# Reading a nanobody's interface with Cas2, mutation by mutation

The target, CRISPR-associated endoribonuclease Cas2 from Desulfovibrionaceae: MFMSKITRHLIAYDISCDKERYKVSKILEGFGFRVQESVFECDLTTQLKGRLIAKLEHLQIETGFVSIYPLGSHKPKDIGNAPPRINENYSFVI

The starting binder, a 123-residue nanobody: QVQLQESGGGLVQAGGSLRLSCAASGQISSIKAMGWFRQAPGKEREFVALILRRVGKTYYADSVQGRFTISRDNAETTVYLQMNSLKPEDTAVYYCAAAKYLIRFVGSPPDYWGQGTQVTVSS

This is the structural model for those sequences.
Amino acid sequence: MFMSKITRHLIAYDISCDKERYKVSKILEGFGFRVQESVFECDLTTQLKGRLIAKLEHLQIETGFVSIYPLGSHKPKDIGNAPPRINENYSFVI
Amino acid sequence: QVQLQESGGGLVQAGGSLRLSCAASGQISSIKAMGWFRQAPGKEREFVALILRRVGKTYYADSVQGRFTISRDNAETTVYLQMNSLKPEDTAVYYCAAAKYLIRFVGSPPDYWGQGTQVTVSS
């Protein structure tokens, strides 16, 4: 399998169980860096993204969502502390 | 495998109410969330509501917030969508959906879909 293009992703979570939330954050620390209390930026190839998703799926989280947004060439408009950008190309199904 | 069967669609006048049901069968223990999407003619399928199966937390699209209520039975195998104060723009085919994982990304549709049930709201 050839390495694909590296694309920056925003990864946000809203999880109410402390144990589940901690486990998610520890996995994300292995793939990127925290930019907000519950938001990480990760530079992912297709292969790294697949590994990240598999690790998150293994957690079997039940008290919220993890949402993964690829960032395009657009810079988000920042108001205050650079909140995550959501556009129509992302599914935010909660 | 999981099968989803919707019921309760129909014709109702504006301002009226309707209740949709979705029964899940098969390997339902693998389901983490159930919910509803809808598709009006000429439009893309859009999210309506969902409920997390274990903890019962609910989520709604802005367009239905305060008018629609999603709930589940005690066995957690059936979900309901109570639709109040219906408007003509609520006219659509309503699809039940279920997900095995609470991880969402572009190109990550729900794992299971029902066949859809028509809701028509006349003015």

The site spans a target strand (G64 to P70), the preceding loop (Q60 to T63) and a helix bearing I53, L56 and E57. The binder's CDR3 lies along the strand and touches the helix, while CDR1 and CDR2 meet the loop and its surroundings. Numbering is sequential along each chain.

Every structure here, and every gain, loss or tie, is computed rather than measured. Each variant is made from the running best, initially the starting binder, and compared with it.

## 1. Y101D

Is Y101D, in CDR3, predicted to bind more strongly than the running best?

Result: No, predicted binding weakens sharply. The tyrosine rests against target E57, so aspartate puts one negative charge beside another. Binder K32 also loses its salt bridge to target E62. Repulsion plausibly unsettles this region.

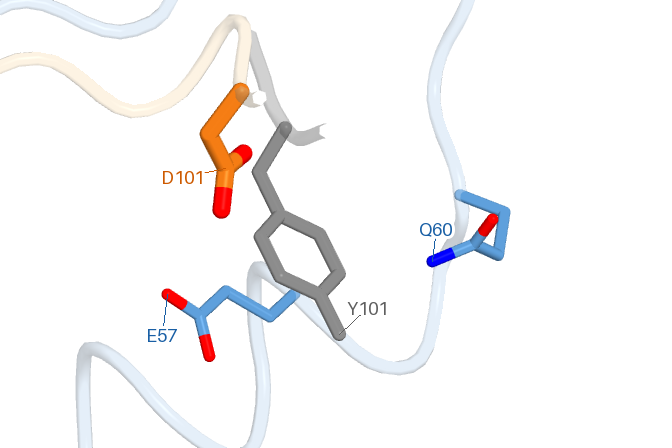
Y101D beside target E57 and Q60, with the old side chain gray, the new one orange and target residues blue. Throughout, dashed lines are the polar contacts of just the one model drawn; only those that persist from model to model count as bonds in the text.

## 2. K32M

Does K32M, in CDR1, gain or lose predicted affinity?

Result: It loses a great deal. The lysine hydrogen-bonds to target Q60 and forms a salt bridge with E62. Methionine is similarly long but uncharged, and the variant has no reliable modelled pose, suggesting that the charged tip matters.

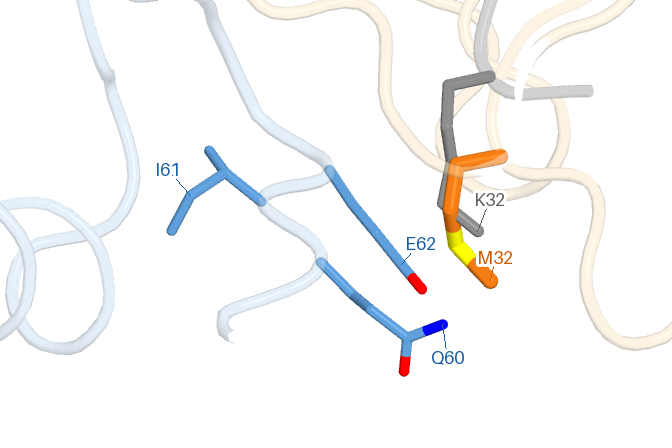
K32M with target Q60, I61 and E62.

## 3. R104M

Do the predictions argue for avoiding R104M, in CDR3?

Result: Not necessarily; it is neutral. Methionine gives up arginine's hydrogen bond to target S67 but packs against F65 and S67. The backbone hydrogen bonds to target V66 and I68 survive, and may matter more than the side chain.

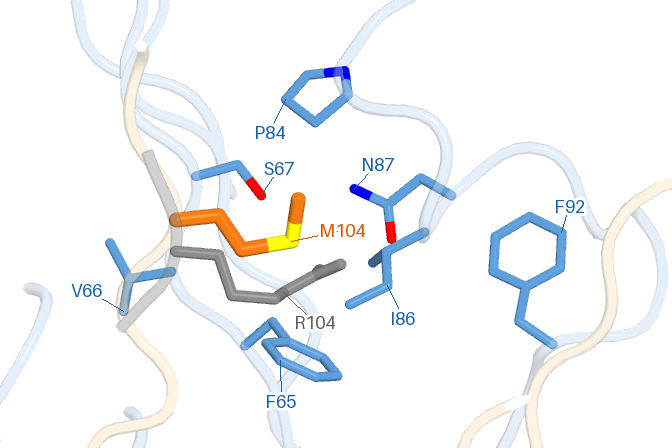
R104M with target F65, V66, S67 and nearby residues.

## 4. R104G and V106I

Do R104G and V106I together make the modelled association less stable?

Result: Yes, much less stable, with no dependable pose. Glycine could loosen the backbone that pairs with the target strand, while isoleucine could crowd target P70, which the valine touches. Either mutation or both may be responsible.

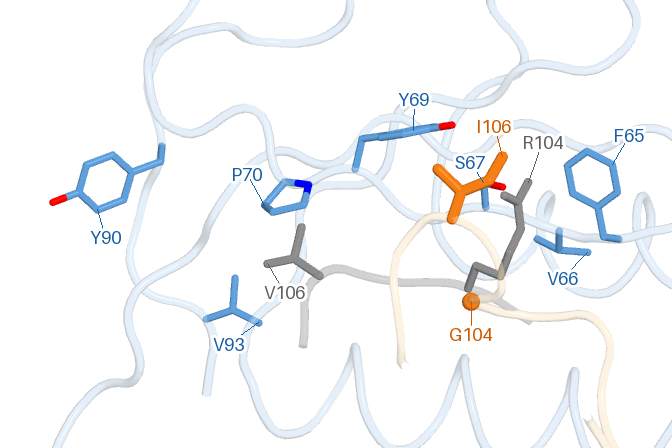
R104G and V106I with target F65 to S67, Y69 and P70.

## 5. R104N

Can R104N be regarded as beneficial for predicted engagement of the target?

Result: No, it is inconsequential. Asparagine keeps the backbone bonds to target V66 and I68 and lies against S67 and Y90, no longer F65. Binder framework residues F37 and F47 reach target F92, without apparent benefit.

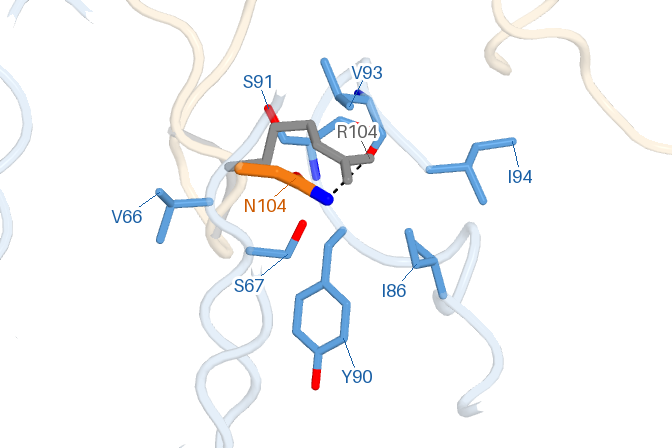
R104N with target V66, S67, Y90 and nearby residues.

## 6. Y59F and Y101R

Are Y59F, in CDR2, and Y101R together expected to strengthen binding?

Result: No, predicted binding weakens. Phenylalanine preserves the tyrosine's contact with target F65, and arginine gains a salt bridge to target E57. However, the pose shifts, and binder K32 and R54 lose packing against the target loop. Neither mutation can be singled out, but a new salt bridge evidently guarantees nothing.

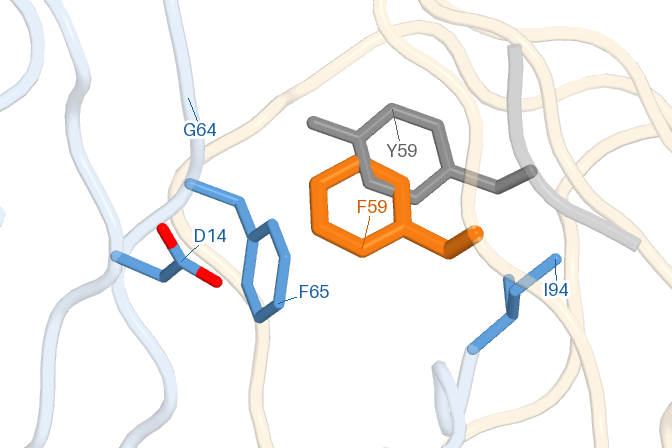
Y59F with target D14, G64, F65 and I94.

## 7. Y59K

Does predicted affinity rise or fall with Y59K?

Result: Neither; it stays about level. Lysine touches target F65 as tyrosine does, and binder I103 picks up target V66. Lysine's hydrocarbon stem seems an adequate substitute for the ring.

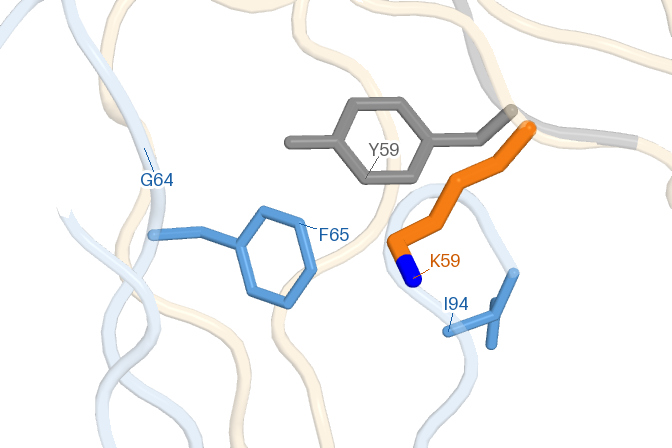
Y59K with target G64, F65 and I94.

## 8. L102I and R104E

Should the CDR3 pair L102I and R104E be avoided?

Result: Yes, predicted binding drops steeply, and the pose becomes uncertain. Binder L102 nestles against target I61, E62, G64 and F65, and its backbone bonds to V66. Isoleucine branches closer to the backbone and may fit poorly, while glutamate reverses the charge at binder position 104. Their effects cannot be separated.

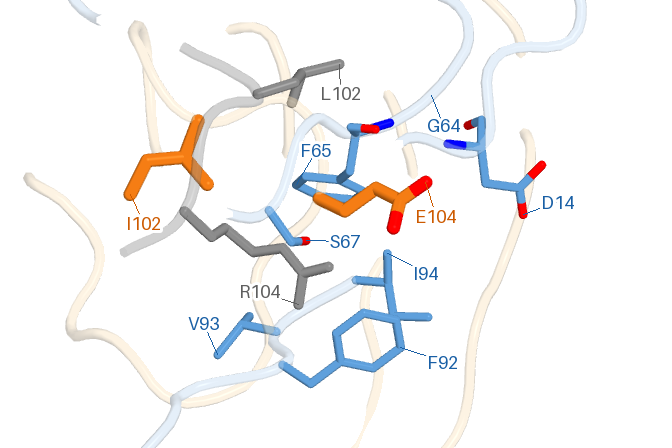
L102I and R104E laid onto the earlier design's pose, with target G64, F65, S67 and nearby residues.

## 9. R104Y

Does R104Y destabilize the modelled complex?

Result: No, predicted stability is about the same. Tyrosine lies against target S67 and Y69 and retains the backbone bonds to V66 and I68. Methionine, asparagine and tyrosine all tie with arginine, which points to the backbone as this position's main contribution.

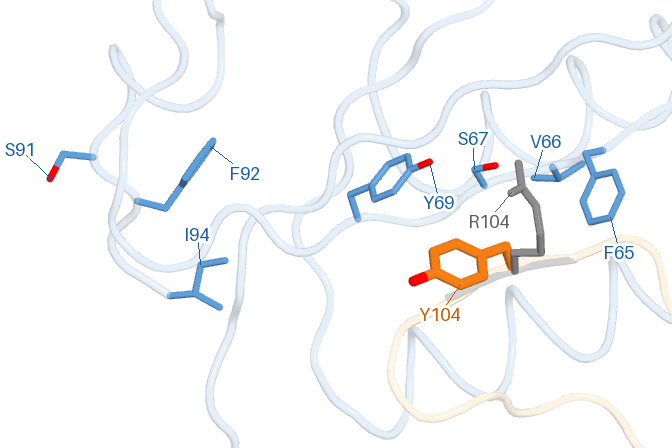
R104Y with target F65, V66, S67, Y69 and nearby residues.

## 10. V55P

Is V55P, in CDR2, predicted to help the binder engage its target?

Result: No, it is highly detrimental. Proline still touches target T63, but binder K32 loses its salt bridge to target E62, and binder R54 stops packing on that glutamate. Proline's restricted backbone may distort CDR2 and disturb these neighbours.

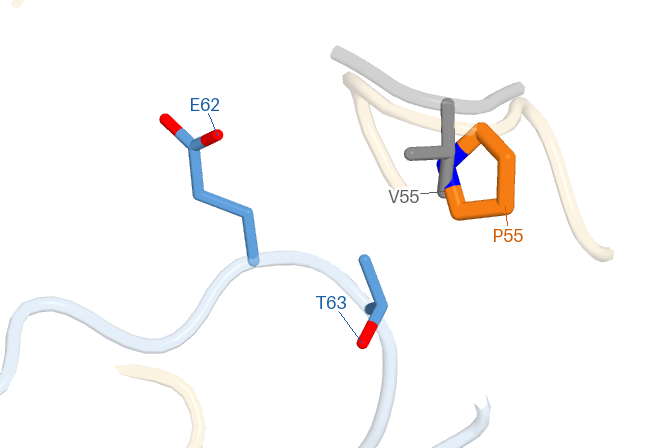
V55P with target E62 and T63.

## 11. A99L and Y101F

Do A99L and Y101F, both in CDR3, bring about stronger predicted binding?

Result: Yes, stronger binding is predicted, and this variant becomes the running best. Alanine makes no lasting target contact, whereas leucine reaches target F65. Phenylalanine keeps the tyrosine's contact with target E57, and binder I103 adds target I61 and V66. Fuller hydrophobic packing is a plausible cause, though neither mutation is tested alone.

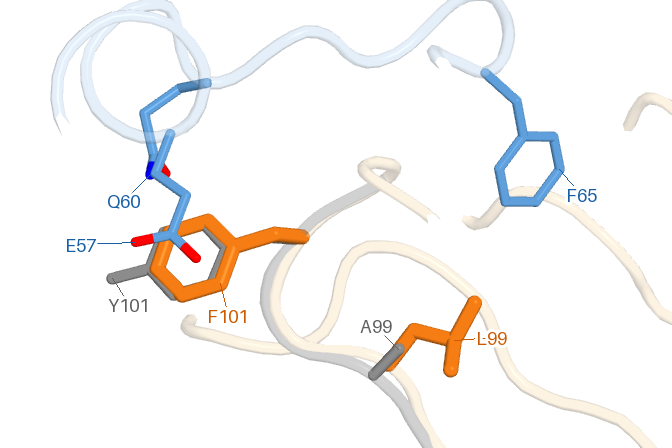
A99L and Y101F with target E57, Q60 and F65.

## 12. L102F

Does the L102F variant lose or gain affinity in the model?

Result: It loses heavily, and no convincing pose emerges. The leucine sits where the target loop runs into the strand, between I61 and V66. A rigid aromatic ring is probably the wrong shape for this space, despite being hydrophobic too.

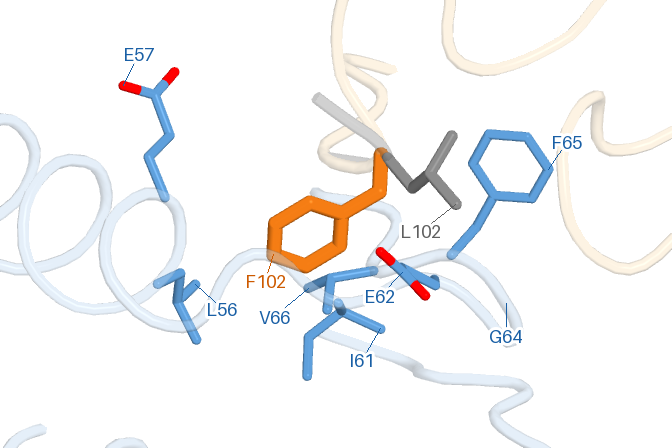
L102F with target I61, E62, G64, F65, V66 and nearby residues.

## 13. L52W

Is L52W, in CDR2, a mutation to avoid?

Result: Yes, expected binding falls sharply. The leucine packs against target T63 and F65, whereas the tryptophan variant cannot be placed with confidence. Its large double ring may prevent CDR2 from settling against the target.

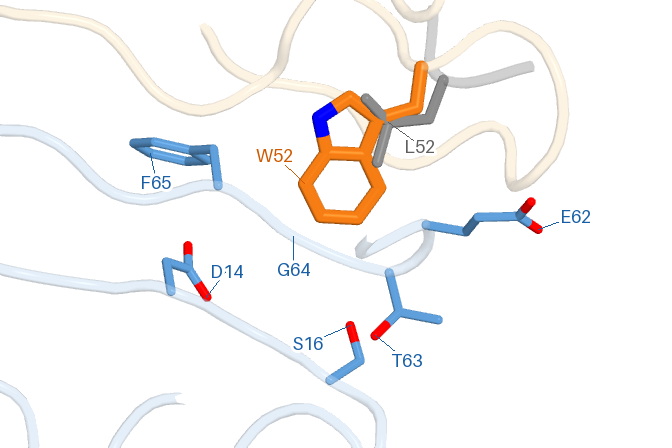
L52W with target T63, F65 and nearby residues.

## 14. K32S

Does K32S make the computed association less stable?

Result: Yes, far less stable. Serine keeps no consistent contact with the target, forfeiting lysine's bonds to target Q60 and E62. Taken with K32M, this suggests that neither length nor polarity alone replaces a long, positively charged side chain.

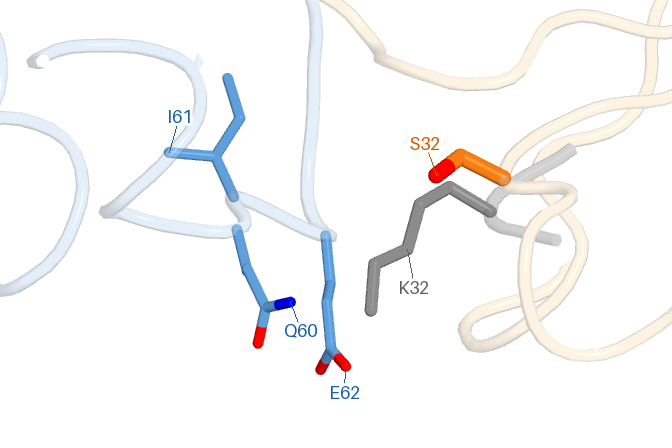
K32S with target Q60, I61 and E62.

## 15. F105Y

Can F105Y, in CDR3, be considered beneficial for modelled binding?

Result: Yes, it is beneficial in the model and joins A99L and Y101F in the running best. Phenylalanine packs against target I53 and I68. In a shifted pose, tyrosine hydrogen-bonds to target H9 and touches H9, K49, I68 and P70. The hydroxyl may help by adding a polar partner while the ring keeps packing.

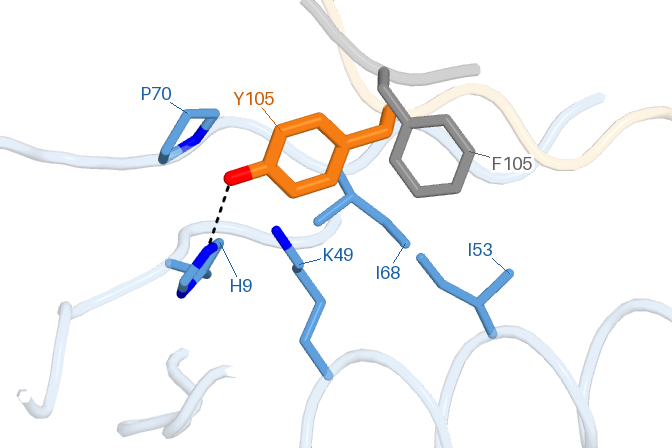
F105Y with target H9, K49, I53, I68 and P70.

## 16. I103V

Is I103V, in CDR3, expected to bind more tightly than the running best?

Result: No; predicted binding roughly matches it, so isoleucine stays. The smaller valine keeps target L56 and E57 but lets go of I61 and V66. The pose shifts, and binder F37 meets target F92. The lost contacts appear dispensable or compensated.

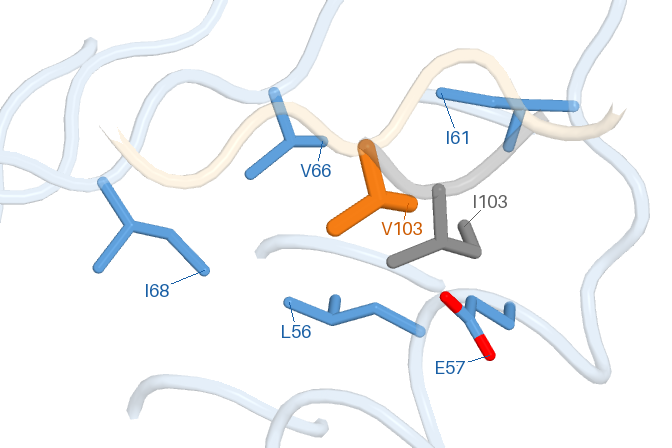
I103V with target L56, E57, I61, V66 and I68.

## 17. S108N

Does S108N, in CDR3, raise or lower predicted affinity?

Result: It raises predicted affinity and is carried forward. Neither serine nor asparagine holds a contact with the target, so direct interactions do not explain the gain. As the pose shifts, binder F37 reaches target N81, and binder R104 packs against target S67 and P83. Binder L52 leaves target F65, and binder I103 leaves target I61 and V66. An indirect effect on loop shape is possible.

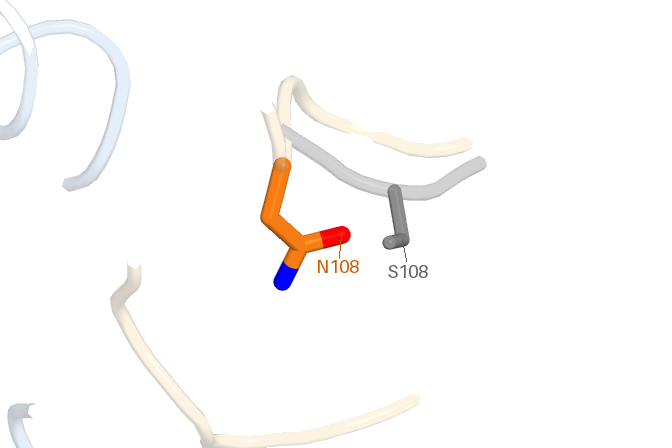
S108N, with no target residue close enough to be drawn.

## The final design

The overall best carries A99L, Y101F, F105Y and S108N: QVQLQESGGGLVQAGGSLRLSCAASGQISSIKAMGWFRQAPGKEREFVALILRRVGKTYYADSVQGRFTISRDNAETTVYLQMNSLKPEDTAVYYCAALKFLIRYVGNPPDYWGQGTQVTVSS

Its modelled interface is confident, and it is predicted to bind far better than the starting design. The framework and CDR3 now also touch the target stretch from D78 to P84. Binder Y105 is back against target I53 and I68 without the bond to H9, so that bond is an uncertain explanation for its benefit.

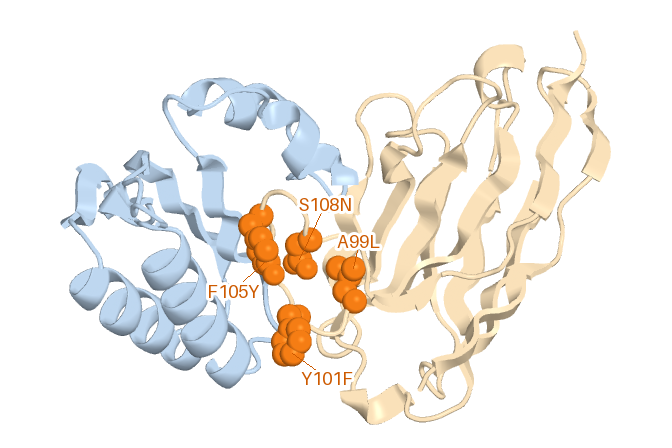
The final complex, with the target pale blue, the binder pale orange and side chains that differ from the start as orange spheres.

## What this target wants

The predictions favor a CDR3 whose backbone, at binder positions 102 and 104, pairs with target V66 and I68. Leucine is the preferred side chain at 102. Position 104 accepts quite different residues, although glycine and glutamate, each tried only alongside another mutation, warrant caution.

Around that pairing, they favor well-fitted hydrophobic contacts. Binder L50, Y59 and L99 gather on target F65, with lysine tolerated at 59. At the target helix, the favored binder residues are an uncharged aromatic at 101, isoleucine or valine at 103, and tyrosine at 105. Asparagine at binder position 108 is favored for reasons that remain unclear.

At the target's acidic residues, the models favor keeping binder K32 against E62 and Q60. Binder R54 and K57 also form salt bridges, with target E62 and D14 respectively, but are never varied. The changes the predictions advise against are removing the charge at binder position 32, placing an acid at 101 beside target E57, putting large aromatics at 52 or 102, and introducing proline at 55.